# Side-chain swaps in a minibinder against prefoldin subunit beta

A binder at this site faced two kinds of chemistry: an exposed strand edge offering backbone hydrogen bonds, and a helical surface mixing hydrophobic side chains with amides and acids. The target was prefoldin subunit beta from the DPANN group, possibly a single domain of it. All structures were predicted, and the effect of each change was judged by comparing computed interfaces, with nothing measured.

Target sequence: MENISPEVVQEMQVLEQNLQNILMQKQAFSLELNEVINAMNEASKSEGDIYKIVGQVMLKSNKDSIVKELEEKKKIAEIRIVSMEKQEALLESKAKELREEGRKQLLDKKE

Starting binder, 89 residues: MTFIIVFSPPKDPSSPEAYIKEVKKSLVEAIASRFDQRRDELLAFARETGSEEARRSTSQQLREQREQALRYADNVDSFAQQFARERSS

Predicted structure:
């Protein structure tokens, strides 16, 4: 660590921050996905008039319309989660390269 | 974020008073169930991640979700009255 360039150390710190941000974004999309899945389950149980209640707003709707809307939201959330997973993998790969660069710098200085 | 509740009012109320009572009960149960689910998901995330940033974010989100659930609960009477008005002949 003492023999590793400040640039590598700084870059590792930035990567750790970016990884934490991606994990929190992925969690946010996971919460949205679960909300959509729960709403779809409630809609599938209904046989009569259906209402969508969001915050202070209540809207009359129907089963077919609600399910179509929710299926699209589900697909979007799943795509966003996959995108976050890909970004996470890229940052983890870069972190591996930076750790190897740091190890190489340490070994070179021992010479 | 806001809860999304898909709701279908009772089909066969014995009286207007029974209808309103059943609607209120169902809304309260839906709100409580959604809050509990989100709380469990947030706590699992904090446990699995283990970072200070995840714990702080989880604490903040739990507070926000509790406030949101309370706002839904404050609106239960209003929603029940709206259902009663729309159902009336």
């Amino acid at each position: 660590m003492e023999n590793i360039s400040p640039e590598v150390v700084q870059e590792m710190q930035v990567l750790e921050q970016n990884l934490q941000n991606i994990l929190m974004q992925k969690q946010a999309f996971s919460l949205e996905l679960n909300e959509v899945i729960n709403a779809m389950n409630e809609a599938s149980k209904s046989e009569g008039d259906i209402y969508k209640i969001v915050g202070q707003v209540m809207l009359k709707s129907n089963k077919d319309s609600i399910v179509k809307e929710l299926e699209e939201k589900k697909k979007i959330a799943e795509i966003r989660i996959v995108s976050m997973e890909k970004q996470e993998a890229l940052l983890e790969s870069k972190a591996k390269e930076l750790r190897e660069e740091g190890r190489k710098q340490l070994l070179d200085k021992k010479e | 974020m806001t809860f999304i509740i898909v709701f279908s009012p009772p089909k066969d109320p014995s009286s207007p008073e029974a209808y309103i009572k059943e609607v209120k009960k169902s809304l309260v149960e839906a709100i409580a169930s959604r809050f509990d689910q989100r709380r469990d998901e947030l706590l699992a995330f904090a446990r699995e991640t283990g970072s200070e940033e995840a714990r702080r974010s989880t604490s903040q989100q739990l507070r926000e979700q509790r406030e949101q659930a309370l706002r839904y609960a404050d609106n239960v009477d209003s929603f029940a009255q709206q259902f009663a008005r729309e159902r009336s002949s």

The binder paired a short strand with the target's and contacted the surrounding surface with two helices. Each trial made swaps in the current lead, initially the starting binder, and was compared with it.

## F3Y + L42K + Y72H

Binder F3 grazed the target, L42 rested on target L31, and Y72 covered target I53, V54 and G55, hydrogen-bonding to the G55 backbone. Predicted affinity fell sharply. No reliable pose emerged, leaving the responsible swap unidentified.

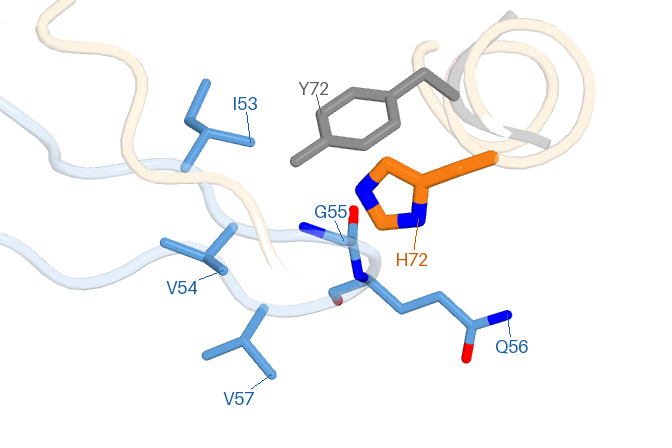
Y72H, laid onto the earlier pose, near target I53, V54 and G55, with the old side chain gray, the new one orange and target residues blue. Each close-up shows one of several predicted models, with close polar atoms joined by dashes; the text goes by what most predictions agree on, which may be fewer bonds.

## L42F + F45Y

On the first helix, L42 met target L31, while F45 lay across target L23, M24 and Q27. The modelled interaction became far weaker. The variant could not be placed with confidence, so crowding by the two larger side chains was only a conjecture.

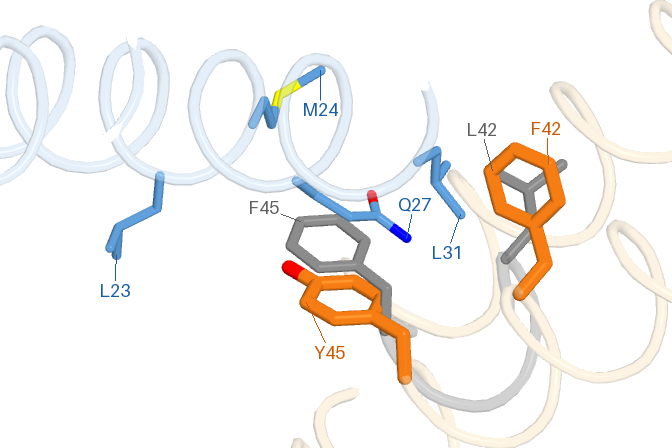
L42F and F45Y with target L23, M24, Q27 and L31.

## I5R + L27F + E41R

I5 paired through its backbone with target I53, which L27 scarcely reached, and E41 touched target L31 and hydrogen-bonded to N34. This variant was much less likely to bind, by the model. Again there was no dependable pose, although arginine plausibly suited the hydrophobic surroundings of position 5 poorly.

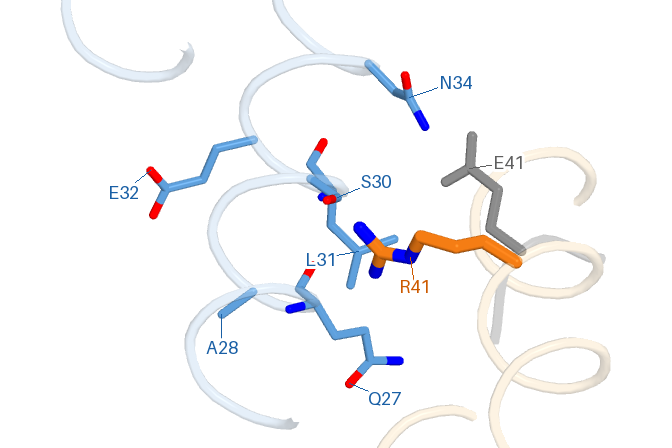
E41R, laid onto the earlier pose, near target S30, L31 and N34.

## V6I + E53A

V6, on the binder's strand, sat against target A39, E42 and A43, and E53, on the second helix, against target Q20. Predicted binding was stronger, and both swaps entered the lead. I6 additionally reached target K52 and I66, whereas A53 made only glancing contact. Binder R34 also gained a salt bridge to target E42. Better filling between the target's helix and strand was a plausible cause, though V6I was not tested alone.

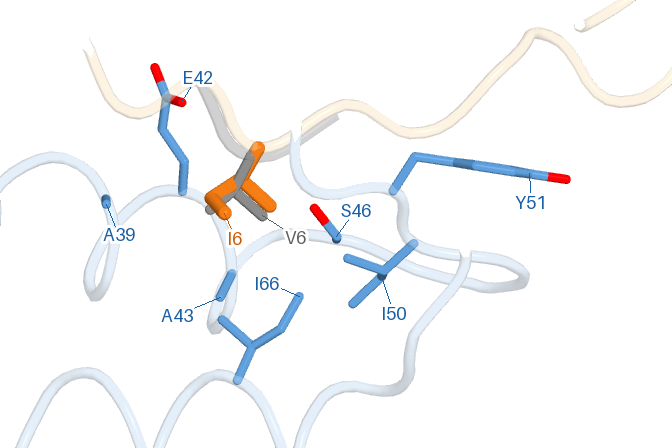
V6I with target A39, E42, A43 and I66.

## L42E + A53Y + E86Y

L42 contacted target L31, A53 brushed target Q20 and M24, and E86 hydrogen-bonded to target Y51. Predicted affinity was essentially unchanged, and the lead stood. Y86 spread over target Y51 and M58 through K60, and Y53 met target M24, but E42 nearly lost target L31 and binder I4 lost target E35. Gains and losses may have cancelled.

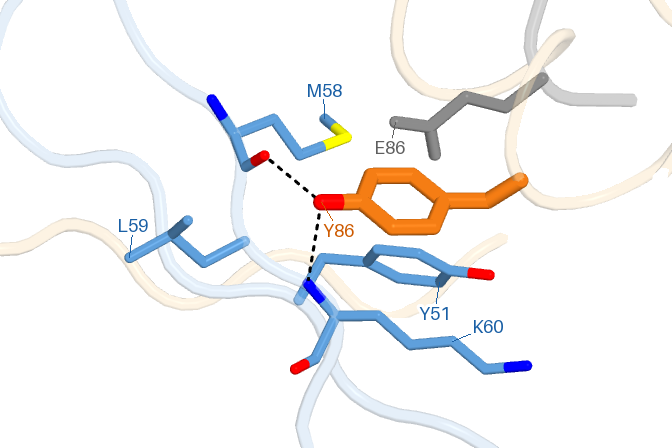
E86Y with target Y51, M58, L59 and K60.

## P9S + E86H

Both old residues engaged target Y51, P9 by packing and E86 by a hydrogen bond. The modelled interaction got weaker. H86 lay against target Y51 and K60, but S9 merely skimmed target D49, and binder I6 lost target K52 and I66. Removing the rigid proline may have loosened the adjoining strand.

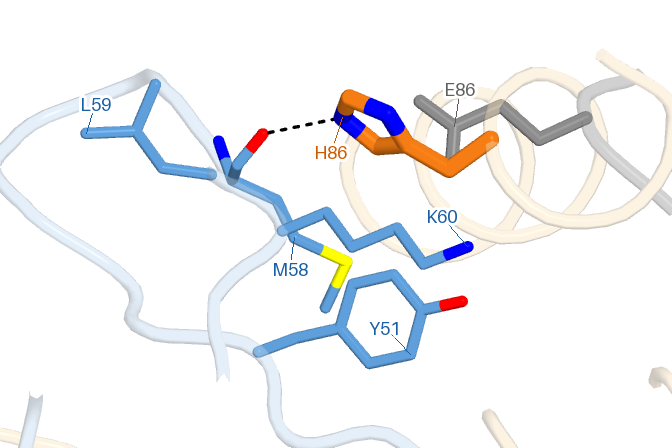
E86H with target Y51, M58 and K60.

## I5M + R34K + E86K

I5 paired with target I53, R34 formed salt bridges to target E35 and E42, and E86 bonded to target Y51. Predicted binding stayed about level, so nothing was retained. M5 kept the pairing and added side-chain packing, K34 kept the E35 bridge, and K86 moved onto target M58. The second bridge and the Y51 bond thus appeared dispensable here.

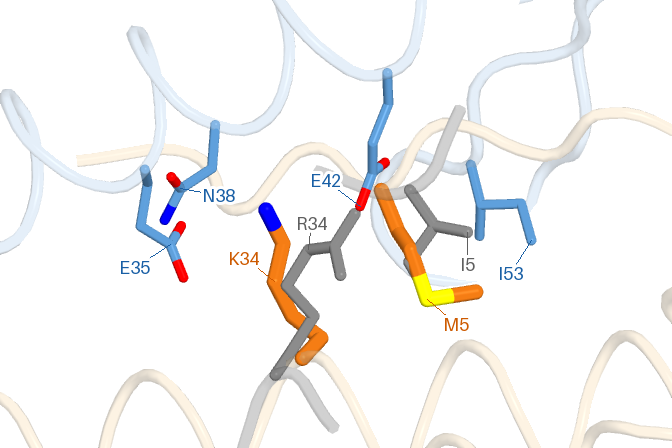
I5M and R34K with target E35, E42 and I53.

## R34Q + F45Y

R34 bridged the two target acids, and F45 now touched target L23 and Q27. Predicted affinity fell. Neutral Q34 hardly contacted target E35, and Y45 retained only target Q27. Since lysine had been tolerated at 34, loss of the positive charge was a likely contributor.

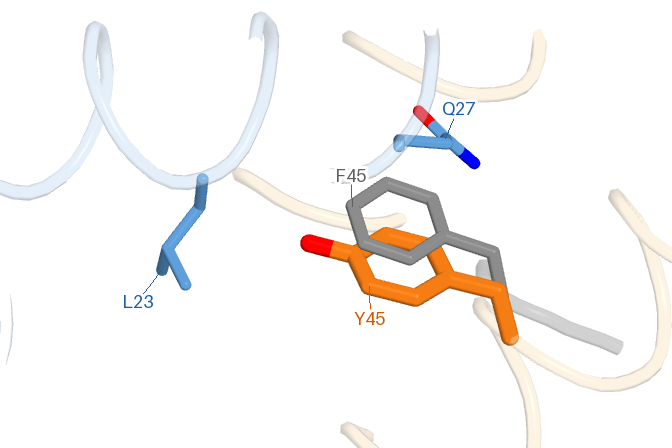
F45Y with target L23 and Q27.

## I5W + Q37Y

I5 made the backbone pairing with target I53, and Q37 hydrogen-bonded to target N38. By the model, the variant was less likely to bind. W5 touched target I53 but lost the pairing, while Y37 switched to target N34. The bulky indole may have pushed the strands apart.

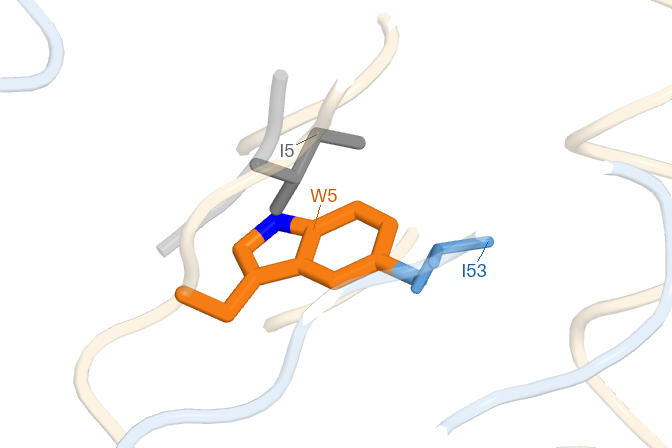
I5W with target I53, the old binder laid onto the new pose.

## F7Q + R34K + F45Y

F7 paired with the backbone of target Y51, R34 bridged target E35 and E42, and F45 met target L23 and Q27. Predicted binding was weaker. The pose shifted: Q7 turned to target E42 and S46, and binder I4 now paired with target I53. K34 kept one bridge and Y45 kept target Q27. Altered strand register was the likeliest explanation.

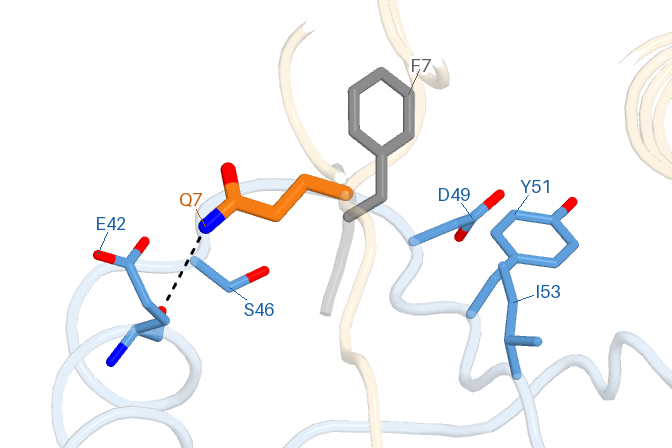
F7Q with target E42, S46, Y51 and I53.

## F3Y + L27M + F45L

F3 and L27 lay at the fringe of the target's strand, and F45 rested on target L23 and Q27. Predicted affinity was lower. Y3 and M27 remained marginal, while L45 exchanged target L23 for L31. Contacts made by binder I6, S8 and R34 also disappeared, obscuring the cause.

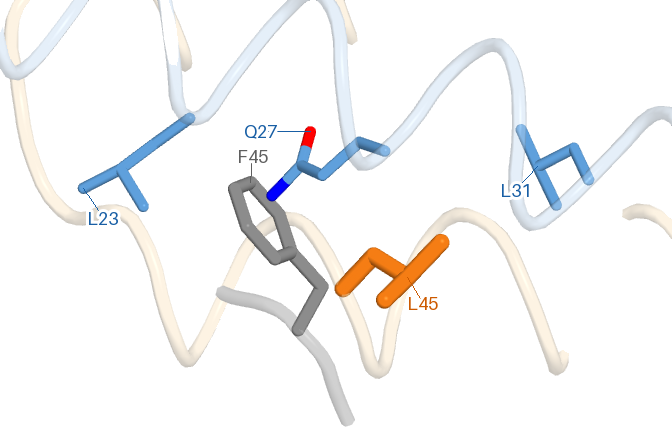
F45L with target L23, Q27 and L31.

## E41D + A53K + Y72S

E41 contacted target L31 and N34, A53 was peripheral, and Y72 covered target I53 through G55. The modelled interaction hardly changed, and the lead was kept. D41 preserved the hydrogen bond to target N34, K53 stayed peripheral, and S72 made no lasting contact. Binder N75 took up a bond to the target's G55 backbone, perhaps compensating for the tyrosine.

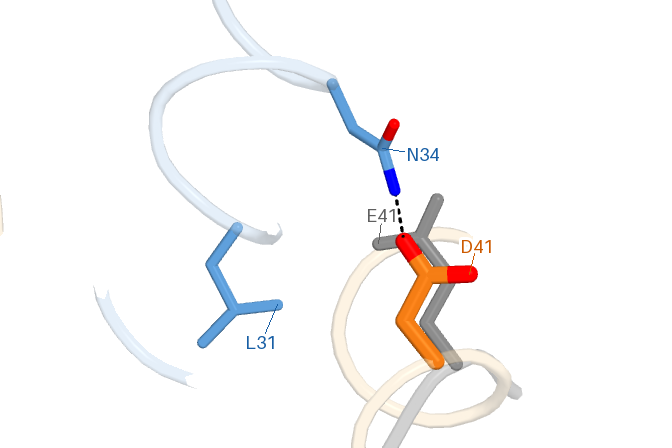
E41D with target L31 and N34.

## S33K + E41F + F45Y

S33 had no stable partner, E41 met target L31 and N34, and F45 met target L23 and Q27. Predicted affinity rose, and this variant became the current lead. K33 formed a salt bridge with target E42, despite the like charge of target K45 nearby. F41 covered target S30, L31 and N34, and Y45 lay on target Q27 and S30. F45Y had previously accompanied only losses, which pointed to the new bridge or the combined packing as the source of the gain.

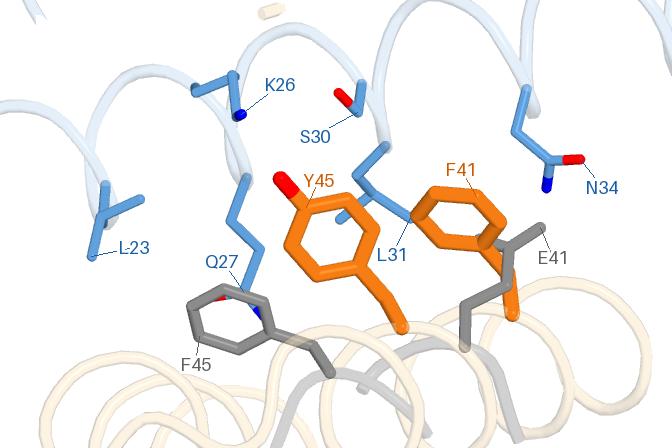
E41F and F45Y with target Q27, S30, L31 and N34.

## T2P + A54V + N75Q

T2 touched target V54, while A54 and N75 only grazed target Q27 and G55–Q56, respectively. The modelled interaction got stronger, and all three swaps were carried forward. P2 had no persistent contact and Q75 remained marginal, but the binder's new V54 reached target L23. That hydrophobic contact may have helped, as might a stiffer N-terminus.

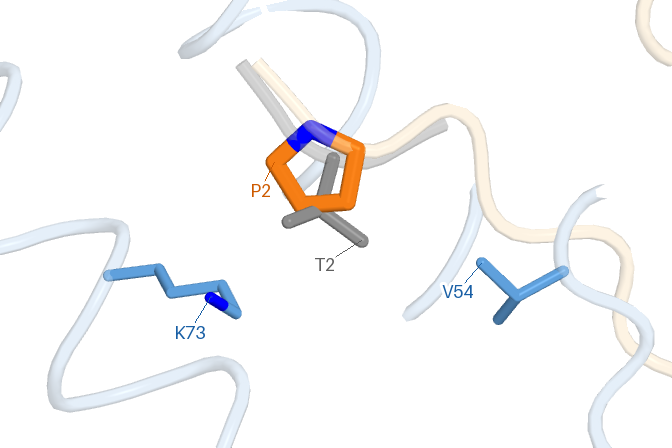
T2P with target V54 and K73.

## S51I + S57P

S51 was barely in reach of target L23, whereas S57 touched target M24 and hydrogen-bonded to Q27. Predicted binding weakened. I51 gained packing on target L23, but P57 lost its contacts and neighbouring binder T58 lost its own bond to Q27. Proline, lacking both a hydroxyl and a backbone NH, probably disturbed this stretch of helix.

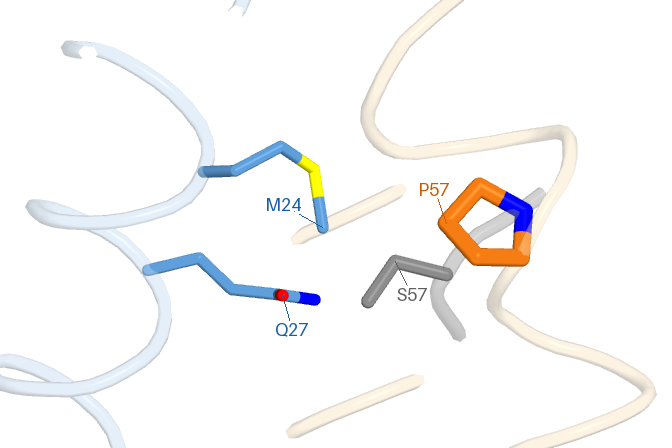
S57P with target M24 and Q27.

## K33D + F41Y

K33 bridged to target E42, and F41 lay over target S30, L31 and N34. The result was a lower predicted affinity. Y41 kept that packing and added a bond to the S30 backbone, while D33 lost contact. Placing an acid near target E42 was therefore the more probable cause.

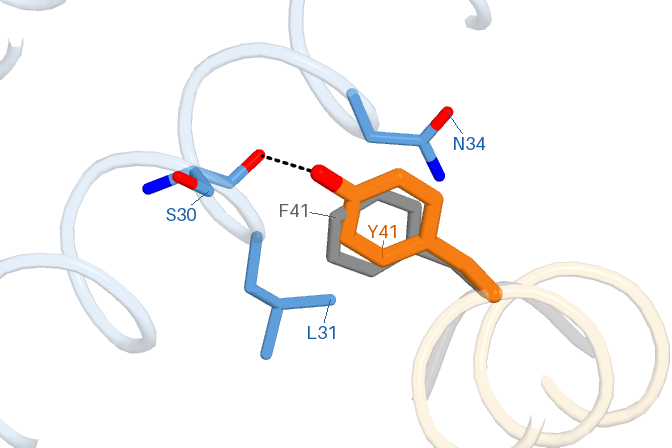
F41Y with target S30, L31 and N34.

## I5L + L42V

I5 both paired with and leaned on target I53, and L42 touched target L31. Predicted affinity held steady, leaving the lead in place. Both new residues reproduced those contacts, suggesting that similar aliphatic side chains were interchangeable here.

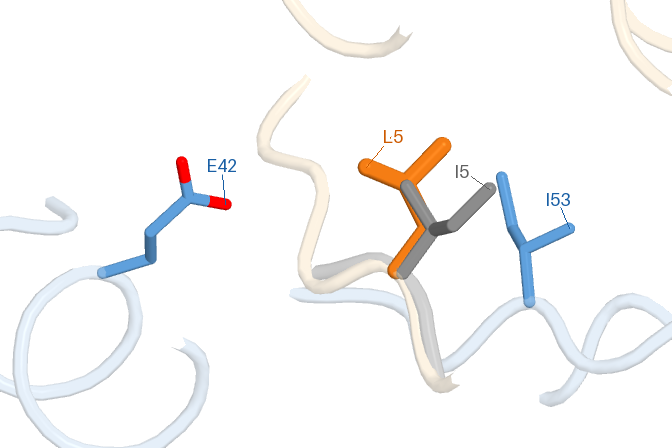
I5L with target E42 and I53.

## F7I + F41T

F7 paired with and lay against target Y51, and F41 covered target S30, L31 and N34. The variant was about as likely to bind, by the model, and was not adopted. I7 preserved the backbone pairing, and T41 lost target S30 but hydrogen-bonded to N34. Neither aromatic ring appeared essential.

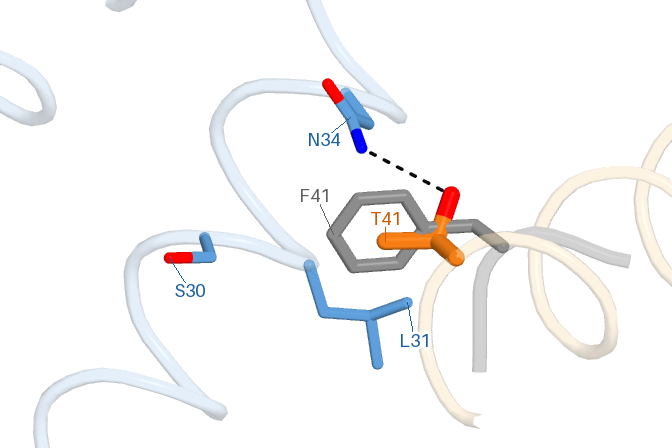
F41T with target S30, L31 and N34.

## F83I + E86D

Near the end of the second helix, F83 rested on target Y51, which E86 by now scarcely touched. Predicted binding was stronger, making this the current lead. I83 contacted both target Y51 and M58, and D86 hydrogen-bonded to Y51. Binder F3 gained backbone pairing with target G55, and I6 packed against target I50 and K52. The smaller side chains may jointly have let the strands settle together.

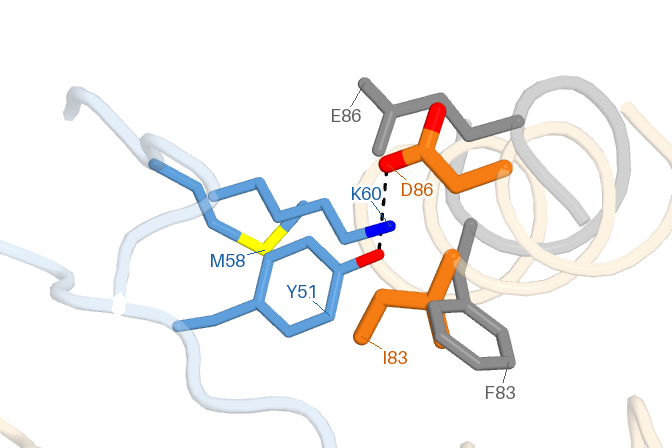
F83I and E86D with target Y51, M58 and K60.

## The resulting design

The best design carried T2P + V6I + S33K + E41F + F45Y + E53A + A54V + N75Q + F83I + E86D. Its interface was confidently modelled, and its predicted affinity was far higher than that of the starting binder.

Final sequence: MPFIIIFSPPKDPSSPEAYIKEVKKSLVEAIAKRFDQRRDFLLAYARETGSEAVRRSTSQQLREQREQALRYADQVDSFAQQIARDRSS

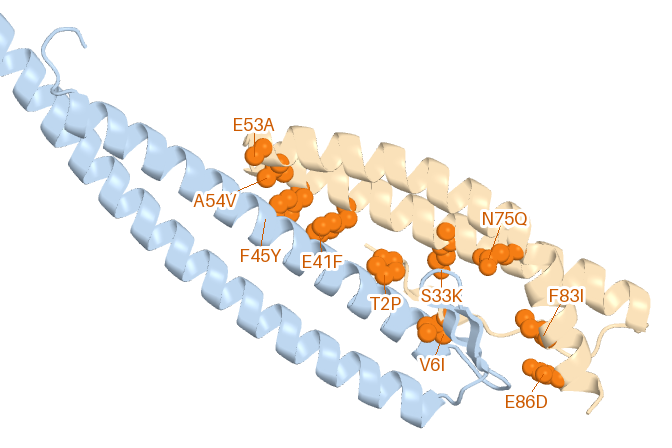
The final complex, with the target pale blue, the binder pale orange and side chains differing from the start as orange spheres.

## What the predictions favored

The predictions favored intact backbone pairing of binder positions 3, 5 and 7 with target G55, I53 and Y51. Isoleucine, leucine or methionine suited position 5, phenylalanine or isoleucine suited 7, and isoleucine at 6 filled the space beside target A39, A43 and I66.

On the first helix, they favored positive charges at 33 and 34, facing target E42 and E35, and a modest aliphatic residue at 42 against target L31. Position 41 accepted either aromatic packing or a small hydrogen-bonding group. On the second helix, the preferred design placed valine at 54 against target L23, hydroxyls at 57 and 58 toward target Q27, and isoleucine at 83 with aspartate at 86 around target Y51.

Changes to avoid, each seen only alongside other swaps, included arginine or tryptophan at 5, glutamine at 7, loss of proline at 9, an acid at 33, loss of charge at 34, arginine at 41, lysine or phenylalanine at 42, and proline at 57.